How does a small helical protein grip a surface built largely from short side chains, some greasy and some polar? That was the problem posed by this site on a bacterial DUF3303 domain-containing protein, where helices and strands present a patchwork of threonines, valines, alanines and prolines, interrupted by the occasional aspartate.

The target sequence: MKHMIEWAFSSDTYERGMKQFLETGGPDPEGVKTIGRWHAPGSKYGFHLVEADPVDVTKLTAQWASLVDVTITPVIDDEEAKKGLSATF

The starting design, a 70-residue minibinder with two helices joined by a loop: DGLTPEERERKRREARAFRRRARRLVRQAMRIVRAMRENGDSSDAIREFVQAAMAVIRRMRREFRAIMAQ

Computed backbone of the complex, before any changes:
């Protein structure tokens, strides 16, 4: 299952969060595969697309939950959408 | 209470941030459960996910309580 993660630092966590990213590189926990990760210029917020089972996404949330506000939305790509829509139309 | 105005304001900000993040995690968990059901995932898989999601929130609450006790 693919998840689009929208992340944002608050003013009080920005410096700590940037240091954690620079020190660790934001590695994938076991069971999580990054498809893409994008930063707004300045890295105060961004987007992170992963492929993972939902339980494994919580490993990534656990790393970052005290530093960033996150929104996690399940998503499908065009091929997955076509399969679902073809069953209906 | 022994806190300066600045310390009290900082603790208020931490409390708001914790509540906001926790509410977001709950809403996200519910959205993911809905997607798991539509995907045909088993009840056991859904239960395992919910337990893991709640564990993250419980960890955040413990960290928040520690900050408030400083």
């Amino acid at each position: 299952m693919k998840h689009m993660i929208e992340w944002a630092f608050s003013s009080d966590t920005y410096e700590r969060g940037m240091k954690q990213f620079l020190e660790t590189g934001g590695p994938d926990p076991e069971g999580v595969k990054t498809i893409g990760r994008w930063h707004a210029p300045g890295s105060k917020y961004g987007f992170h697309l992963v492929e993972a089972d939902p339980v494994d996404v919580t490993k990534l949330t656990a790393q970052w939950a005290s530093l960033v506000d996150v929104t996690i939305t399940p998503v499908i790509d065009d091929e997955e959408a076509k399969k679902g829509l073809s069953a209906t139309f | 209470d022994g806190l300066t105005p600045e310390e009290r304001e900082r603790k208020r900000r931490e409390a708001r941030a914790f509540r906001r993040r926790a509410r977001r995690l709950v809403r996200q968990a519910m959205r993911i459960v809905r997607a798991m059901r539509e995907n045909g995932d088993s009840s056991d898989a859904i239960r395992e996910f919910v337990q893991a999601a709640m564990a993250v929130i419980r960890r955040m609450r413990r960290e928040f309580r520690a900050i408030m006790a400083q």

Every structure and every effect on binding described here came from computation, not from experiment. At each step, a script made a mutation in the best design so far, called the reference, and the variant was compared with it.

The first step, D41S in the binder's loop, ranked about level with the starting design. It replaced a negative charge with a small hydroxyl side chain, but neither version could be placed reliably on the target, so there were no contacts to interpret. The reference stayed as it was.

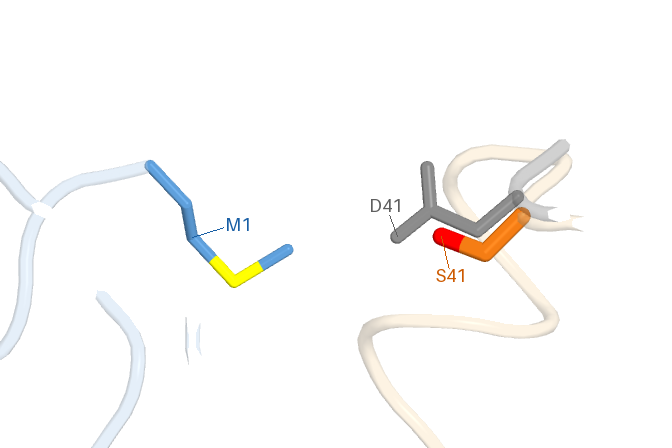
D41S near target M1, with the old side chain in gray, the new one in orange and the target residue in blue. Dashes in these pictures mark polar contacts in a single prediction; the text counts only contacts that most of the models share.

E14A, in helix 1, also left the ranking essentially unchanged. The alanine made no consistent contact with the target, and the uncertain placement of the reference left the glutamate's role unknown. The mutation was not kept.

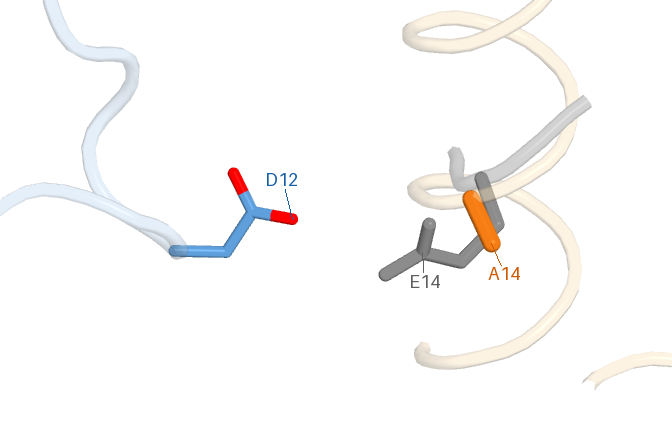
E14A on the binder, shown with target D12.

Q28R, further along helix 1, underperformed in silico and was dropped. Arginine is longer than glutamine and adds a positive charge, but with neither design docked convincingly, the loss could not be traced to any contact.

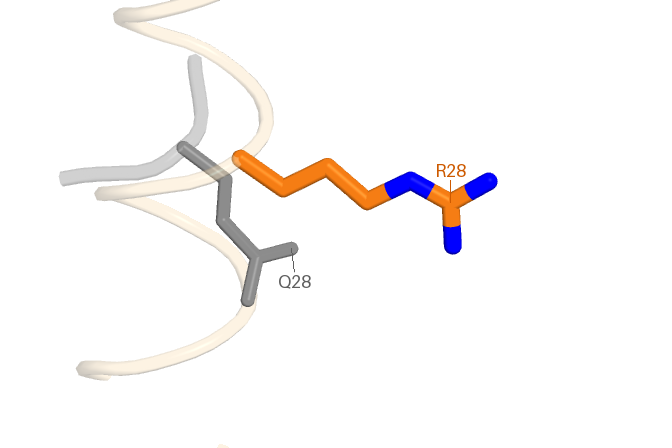
Q28R, with the old binder laid onto the new pose and no target residue close enough to draw.

N39R, at the loop end of helix 1, ranked higher and became the reference. Where the asparagine design had no dependable binding mode, this one had a defined interface, with the arginine resting against target M1. Arginine's long hydrocarbon stem may have let it reach a methionine that the shorter amide could not.

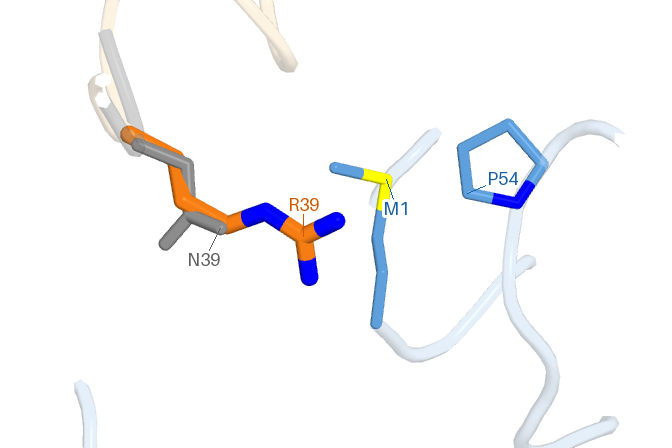
N39R on the binder, shown with target M1 and P54.

On this new background, Q28D was predicted to destabilize the complex severely. Binder Q28 had hydrogen-bonded to the backbone of target V70 and lain along the strand formed by V70, T71 and I72. With aspartate, the binder lost its defined placement. A carboxylate cannot donate a hydrogen bond and is costly to strip of water, which probably made it a poor partner for this strand.

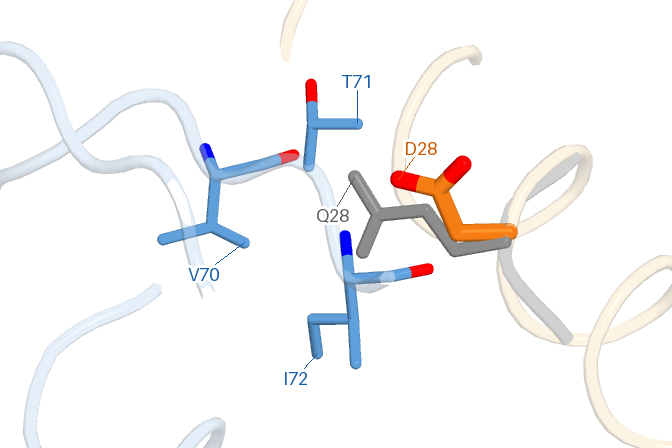
Q28D laid onto the earlier design's pose, beside target V70, T71 and I72.

V56L, in helix 2, made little difference to the ranking. The valine had touched target A62, and the larger leucine reached T61 as well. Meanwhile, binder L25 lost its own contact with target T61, so the mutation seems to have merely redistributed the packing. Valine stayed.

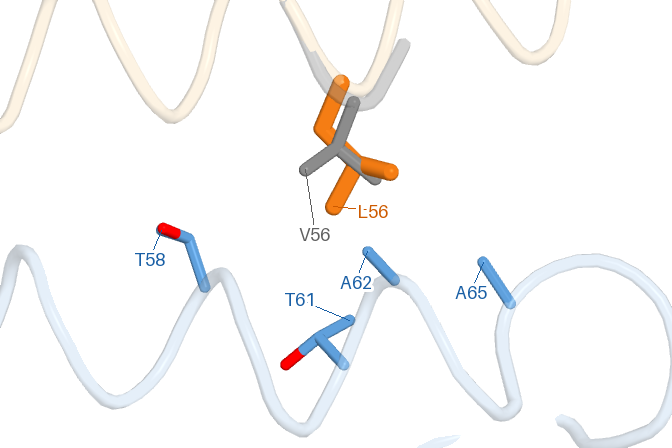
V56L among target T58, T61, A62 and A65.

Shortening an acidic side chain on helix 2 with E48D gave a design that performed much like the reference in silico. The glutamate had leaned on target V55, whereas the aspartate only grazed it. That contact apparently contributed little, and the mutation was not carried forward.

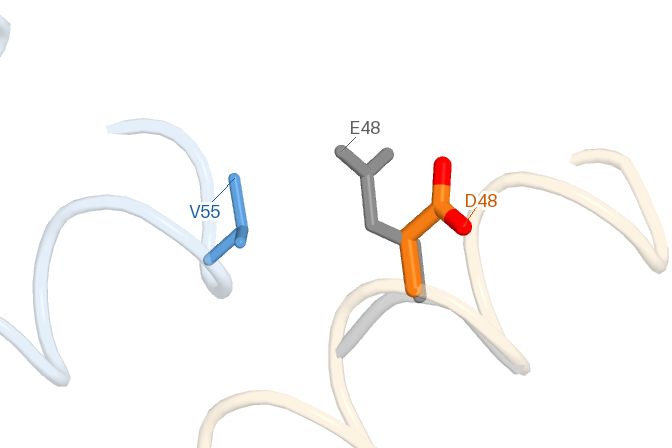
E48D on the binder, shown with target V55.

The charge reversal R24E, in helix 1, ranked far lower. The arginine had lain against target D69, and the glutamate variant no longer settled into a credible complex. The likely cause was repulsion, since the mutation put a carboxylate where it would face another carboxylate.

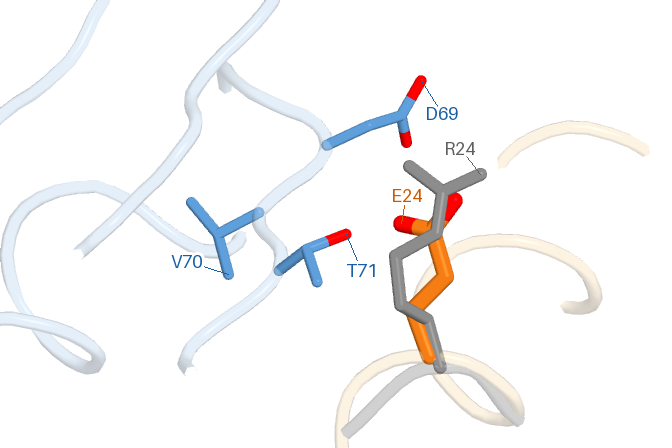
R24E laid onto the earlier design's pose, beside target D69, V70 and T71.

I32Q, two turns along the same helix, underperformed badly in silico. The isoleucine had nestled among target H3, P54, I72 and P74, a mostly nonpolar patch where strands meet a helix. With glutamine, the docking became uncertain. An amide gives up hydrogen bonds to water when it is buried, and this patch presumably offered little in return.

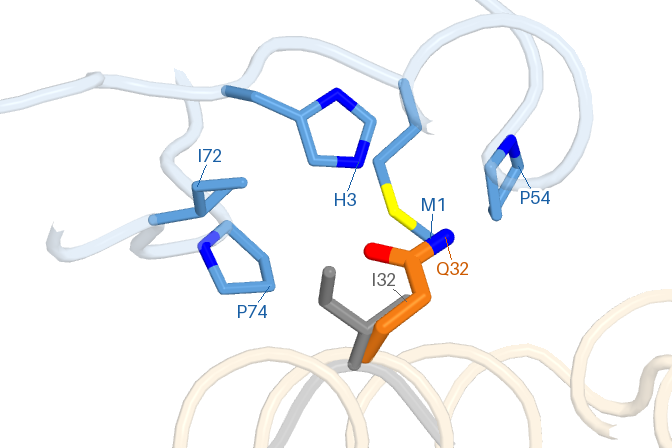
I32Q laid onto the earlier design's pose, among target M1, H3, P54, I72 and P74.

R59K, in helix 2, outperformed the reference in silico and was kept alongside N39R. Both side chains hydrogen-bonded to the backbone of target A62, but only the arginine also packed against that residue. Lysine therefore preserved the charge and the hydrogen bond while adding nothing visible, and the contacts did not explain the gain.

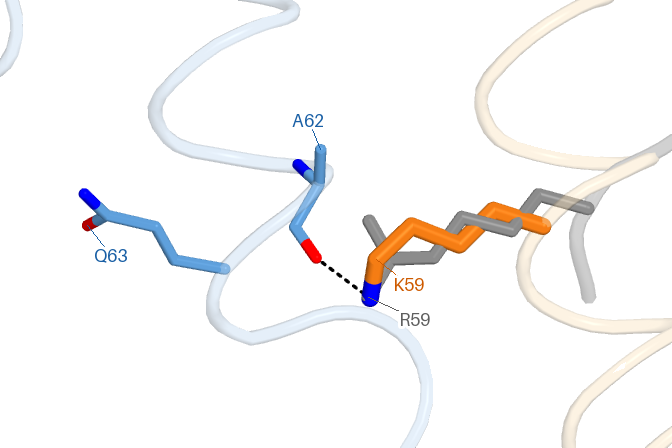
R59K on the binder, shown with target A62 and Q63.

With I32L, the ranking hardly moved, and isoleucine was retained. In the current reference it touched target P54 and I72, while leucine shifted to P74. Set beside the glutamine result, this suggested that the patch cared more about hydrophobic character than about the exact branching of the side chain.

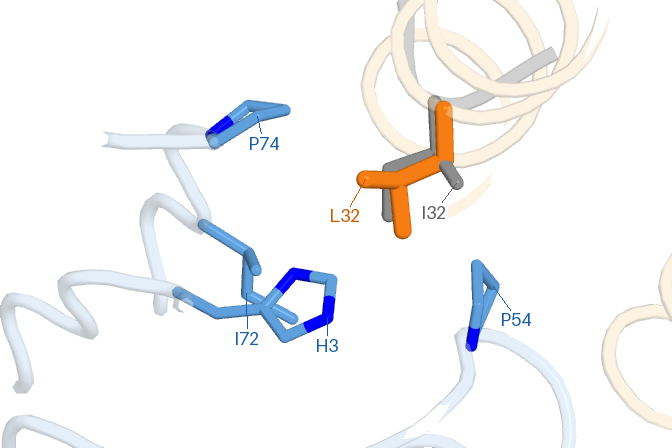
I32L among target H3, P54, I72 and P74.

R39I was predicted to destabilize the complex, so arginine remained. Isoleucine still lay against target M1, just as arginine had, which meant that touching the methionine was not the whole story. Since arginine ranked above both asparagine and isoleucine here, its length or its charge may have mattered, though the contacts could not say which.

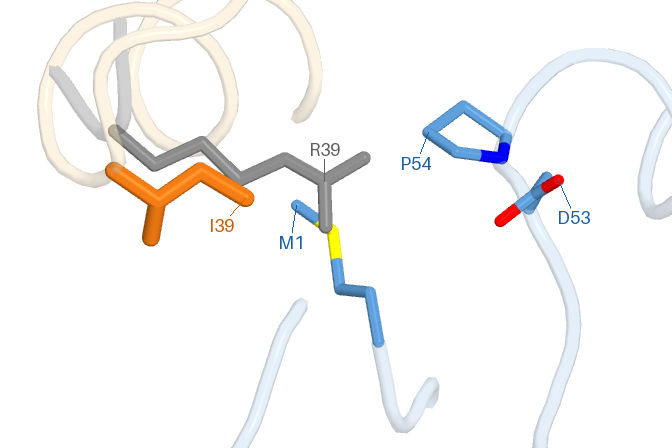
R39I on the binder, shown with target M1, D53 and P54.

A52L, in the middle of helix 2, ranked far below the reference. The alanine's methyl group had sat against target T58, and the leucine variant had no reliable placement. Alanine lets helices approach each other closely, so a branched, bulkier residue may have wedged the binder away from the target helix.

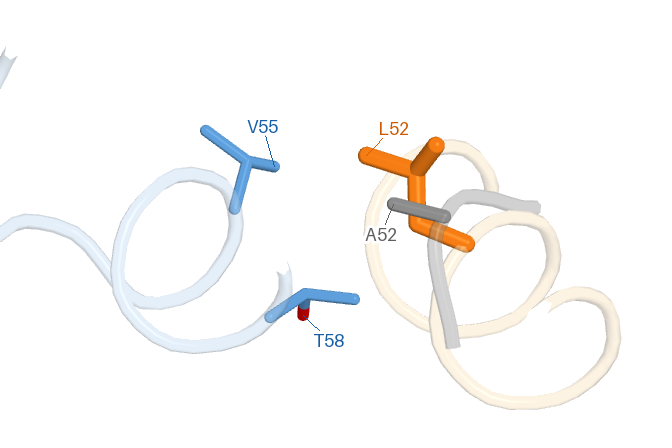
A52L laid onto the earlier design's pose, beside target V55 and T58.

At the same position, A52M also underperformed by a wide margin in silico. Again, a complex with alanine against target T58 gave way to an ill-defined one. Methionine is unbranched and flexible, so the two results together pointed to size as the problem. Alanine stayed.

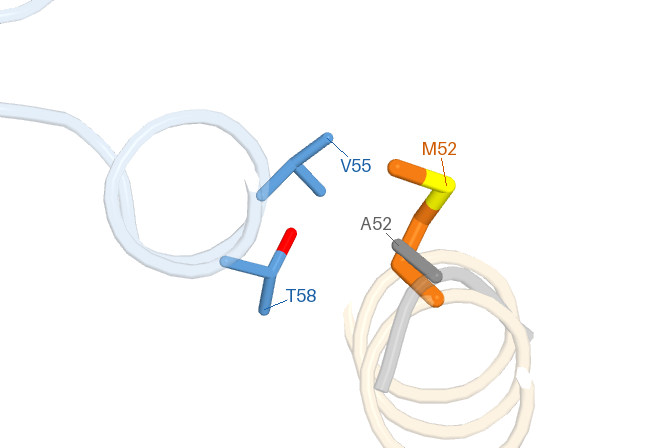
A52M laid onto the earlier design's pose, beside target V55 and T58.

Q28S, back on helix 1, was predicted to stabilize the complex substantially and joined the reference. Glutamine had hydrogen-bonded to the backbone of target V70 and spread over V70, T71 and I72. Serine instead bonded to the backbone of target I72 and tucked against that residue. Elsewhere, binder R21 gained contact with target V68 and binder L25 with target V70, while binder V56 lost a contact with target T61.

A plausible reading is that the smaller side chain let helix 1 settle against the strand while still engaging its backbone. That would also fit the lower ranks of arginine, which is long and charged, and aspartate, which is short but charged.

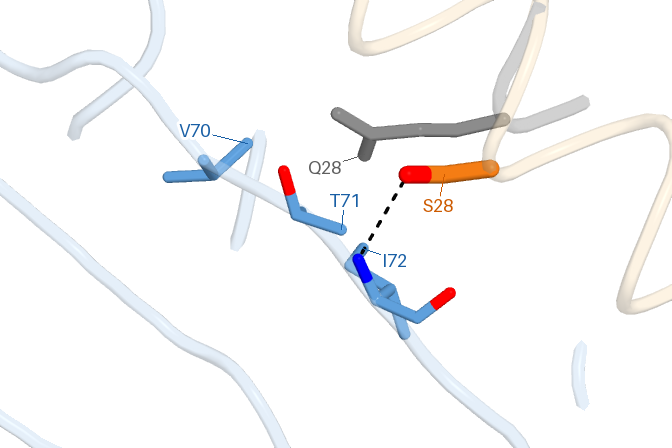
Q28S beside target V70, T71 and I72.

D41Y, in the loop, ranked about the same as the new reference. The aspartate had made no lasting contact with the target, whereas the tyrosine reached target M1 and P54. Extra contact at the rim thus brought no clear predicted benefit, and like serine before it, tyrosine was not adopted.

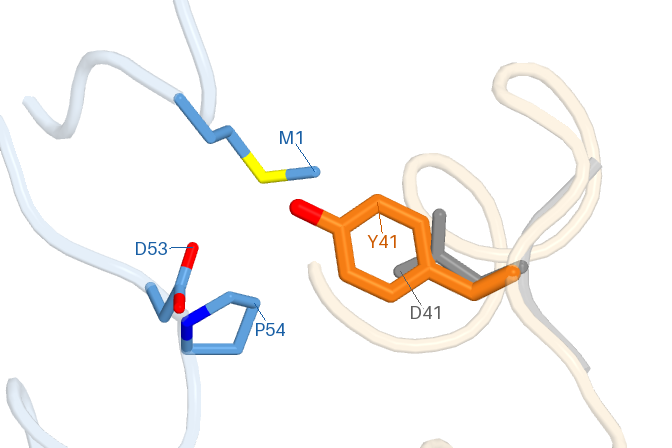
D41Y on the binder, shown with target M1, D53 and P54.

R24H was predicted to leave the stability of the complex roughly unchanged and was not kept. Histidine rested on target D69 as arginine had, although the salt bridge between binder R13 and target D12 disappeared. Histidine is mostly uncharged at neutral pH, so binder position 24 seemed able to do without a positive charge, even though it had not tolerated a negative one.

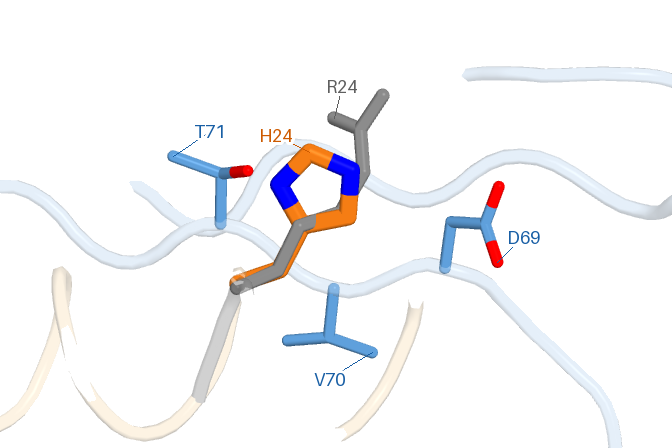
R24H beside target D69, V70 and T71.

R13I, early in helix 1, ranked on a par with the reference, which again stayed in place. The arginine's salt bridge to target D12 was replaced by a glancing touch from isoleucine. Exposed ion pairs compete with water and often contribute little, which may be why this one was dispensable in both this step and the previous one.

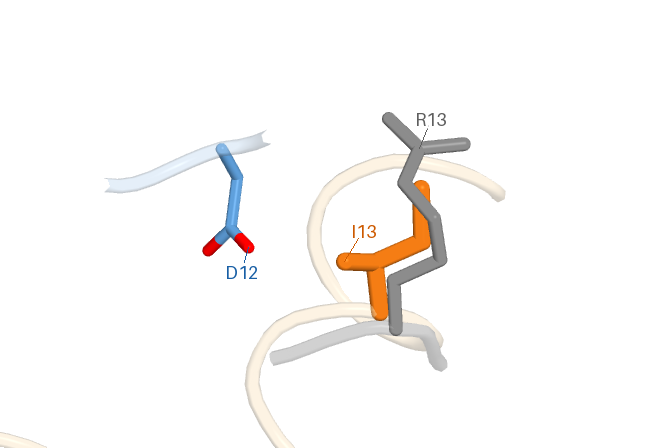
R13I on the binder, shown with target D12.

The best design overall was Q28S/N39R/R59K. It ranked far higher than the starting design and, unlike it, had a confidently predicted interface.

Its sequence: DGLTPEERERKRREARAFRRRARRLVRSAMRIVRAMRERGDSSDAIREFVQAAMAVIRKMRREFRAIMAQ

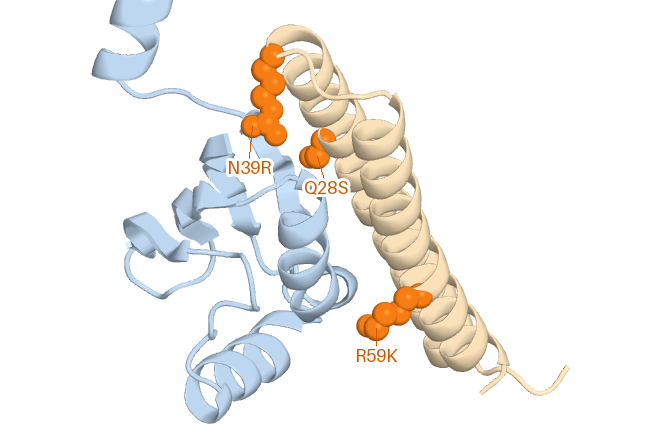
The whole final complex, with the target in pale blue, the binder in pale orange and the side chains of Q28S/N39R/R59K as orange spheres.

The predictions favored a binder that laid helix 1 along the target strand from D69 to P74, and helix 2 against the target helix bearing T58 and A62. Binder positions 28, 32 and 52 were central to that fit. Position 28 did best with a small, neutral side chain able to hydrogen-bond to the strand's backbone. Position 32 called for a hydrophobic residue, with isoleucine and leucine about equal, and position 52 for the small size of alanine. Binder L25, A35, M36, F49 and M60 supplied further packing in the final model, though none was tested by mutation.

Around that center, the predictions favored arginine at binder position 39, beside target M1, and either arginine or histidine at binder position 24, beside target D69. Binder R20 and R21, also untested, formed salt bridges with the same aspartate. Lysine was preferred to arginine at binder position 59 for reasons that remained unclear, while the substitutions tried at 13, 14, 41, 48 and 56 mattered little.

The choices to avoid in the binder, by these predictions, were an acid at 24, a charged residue at 28, a polar amide at 32, bulk at 52 and, less severely, isoleucine in place of arginine at 39.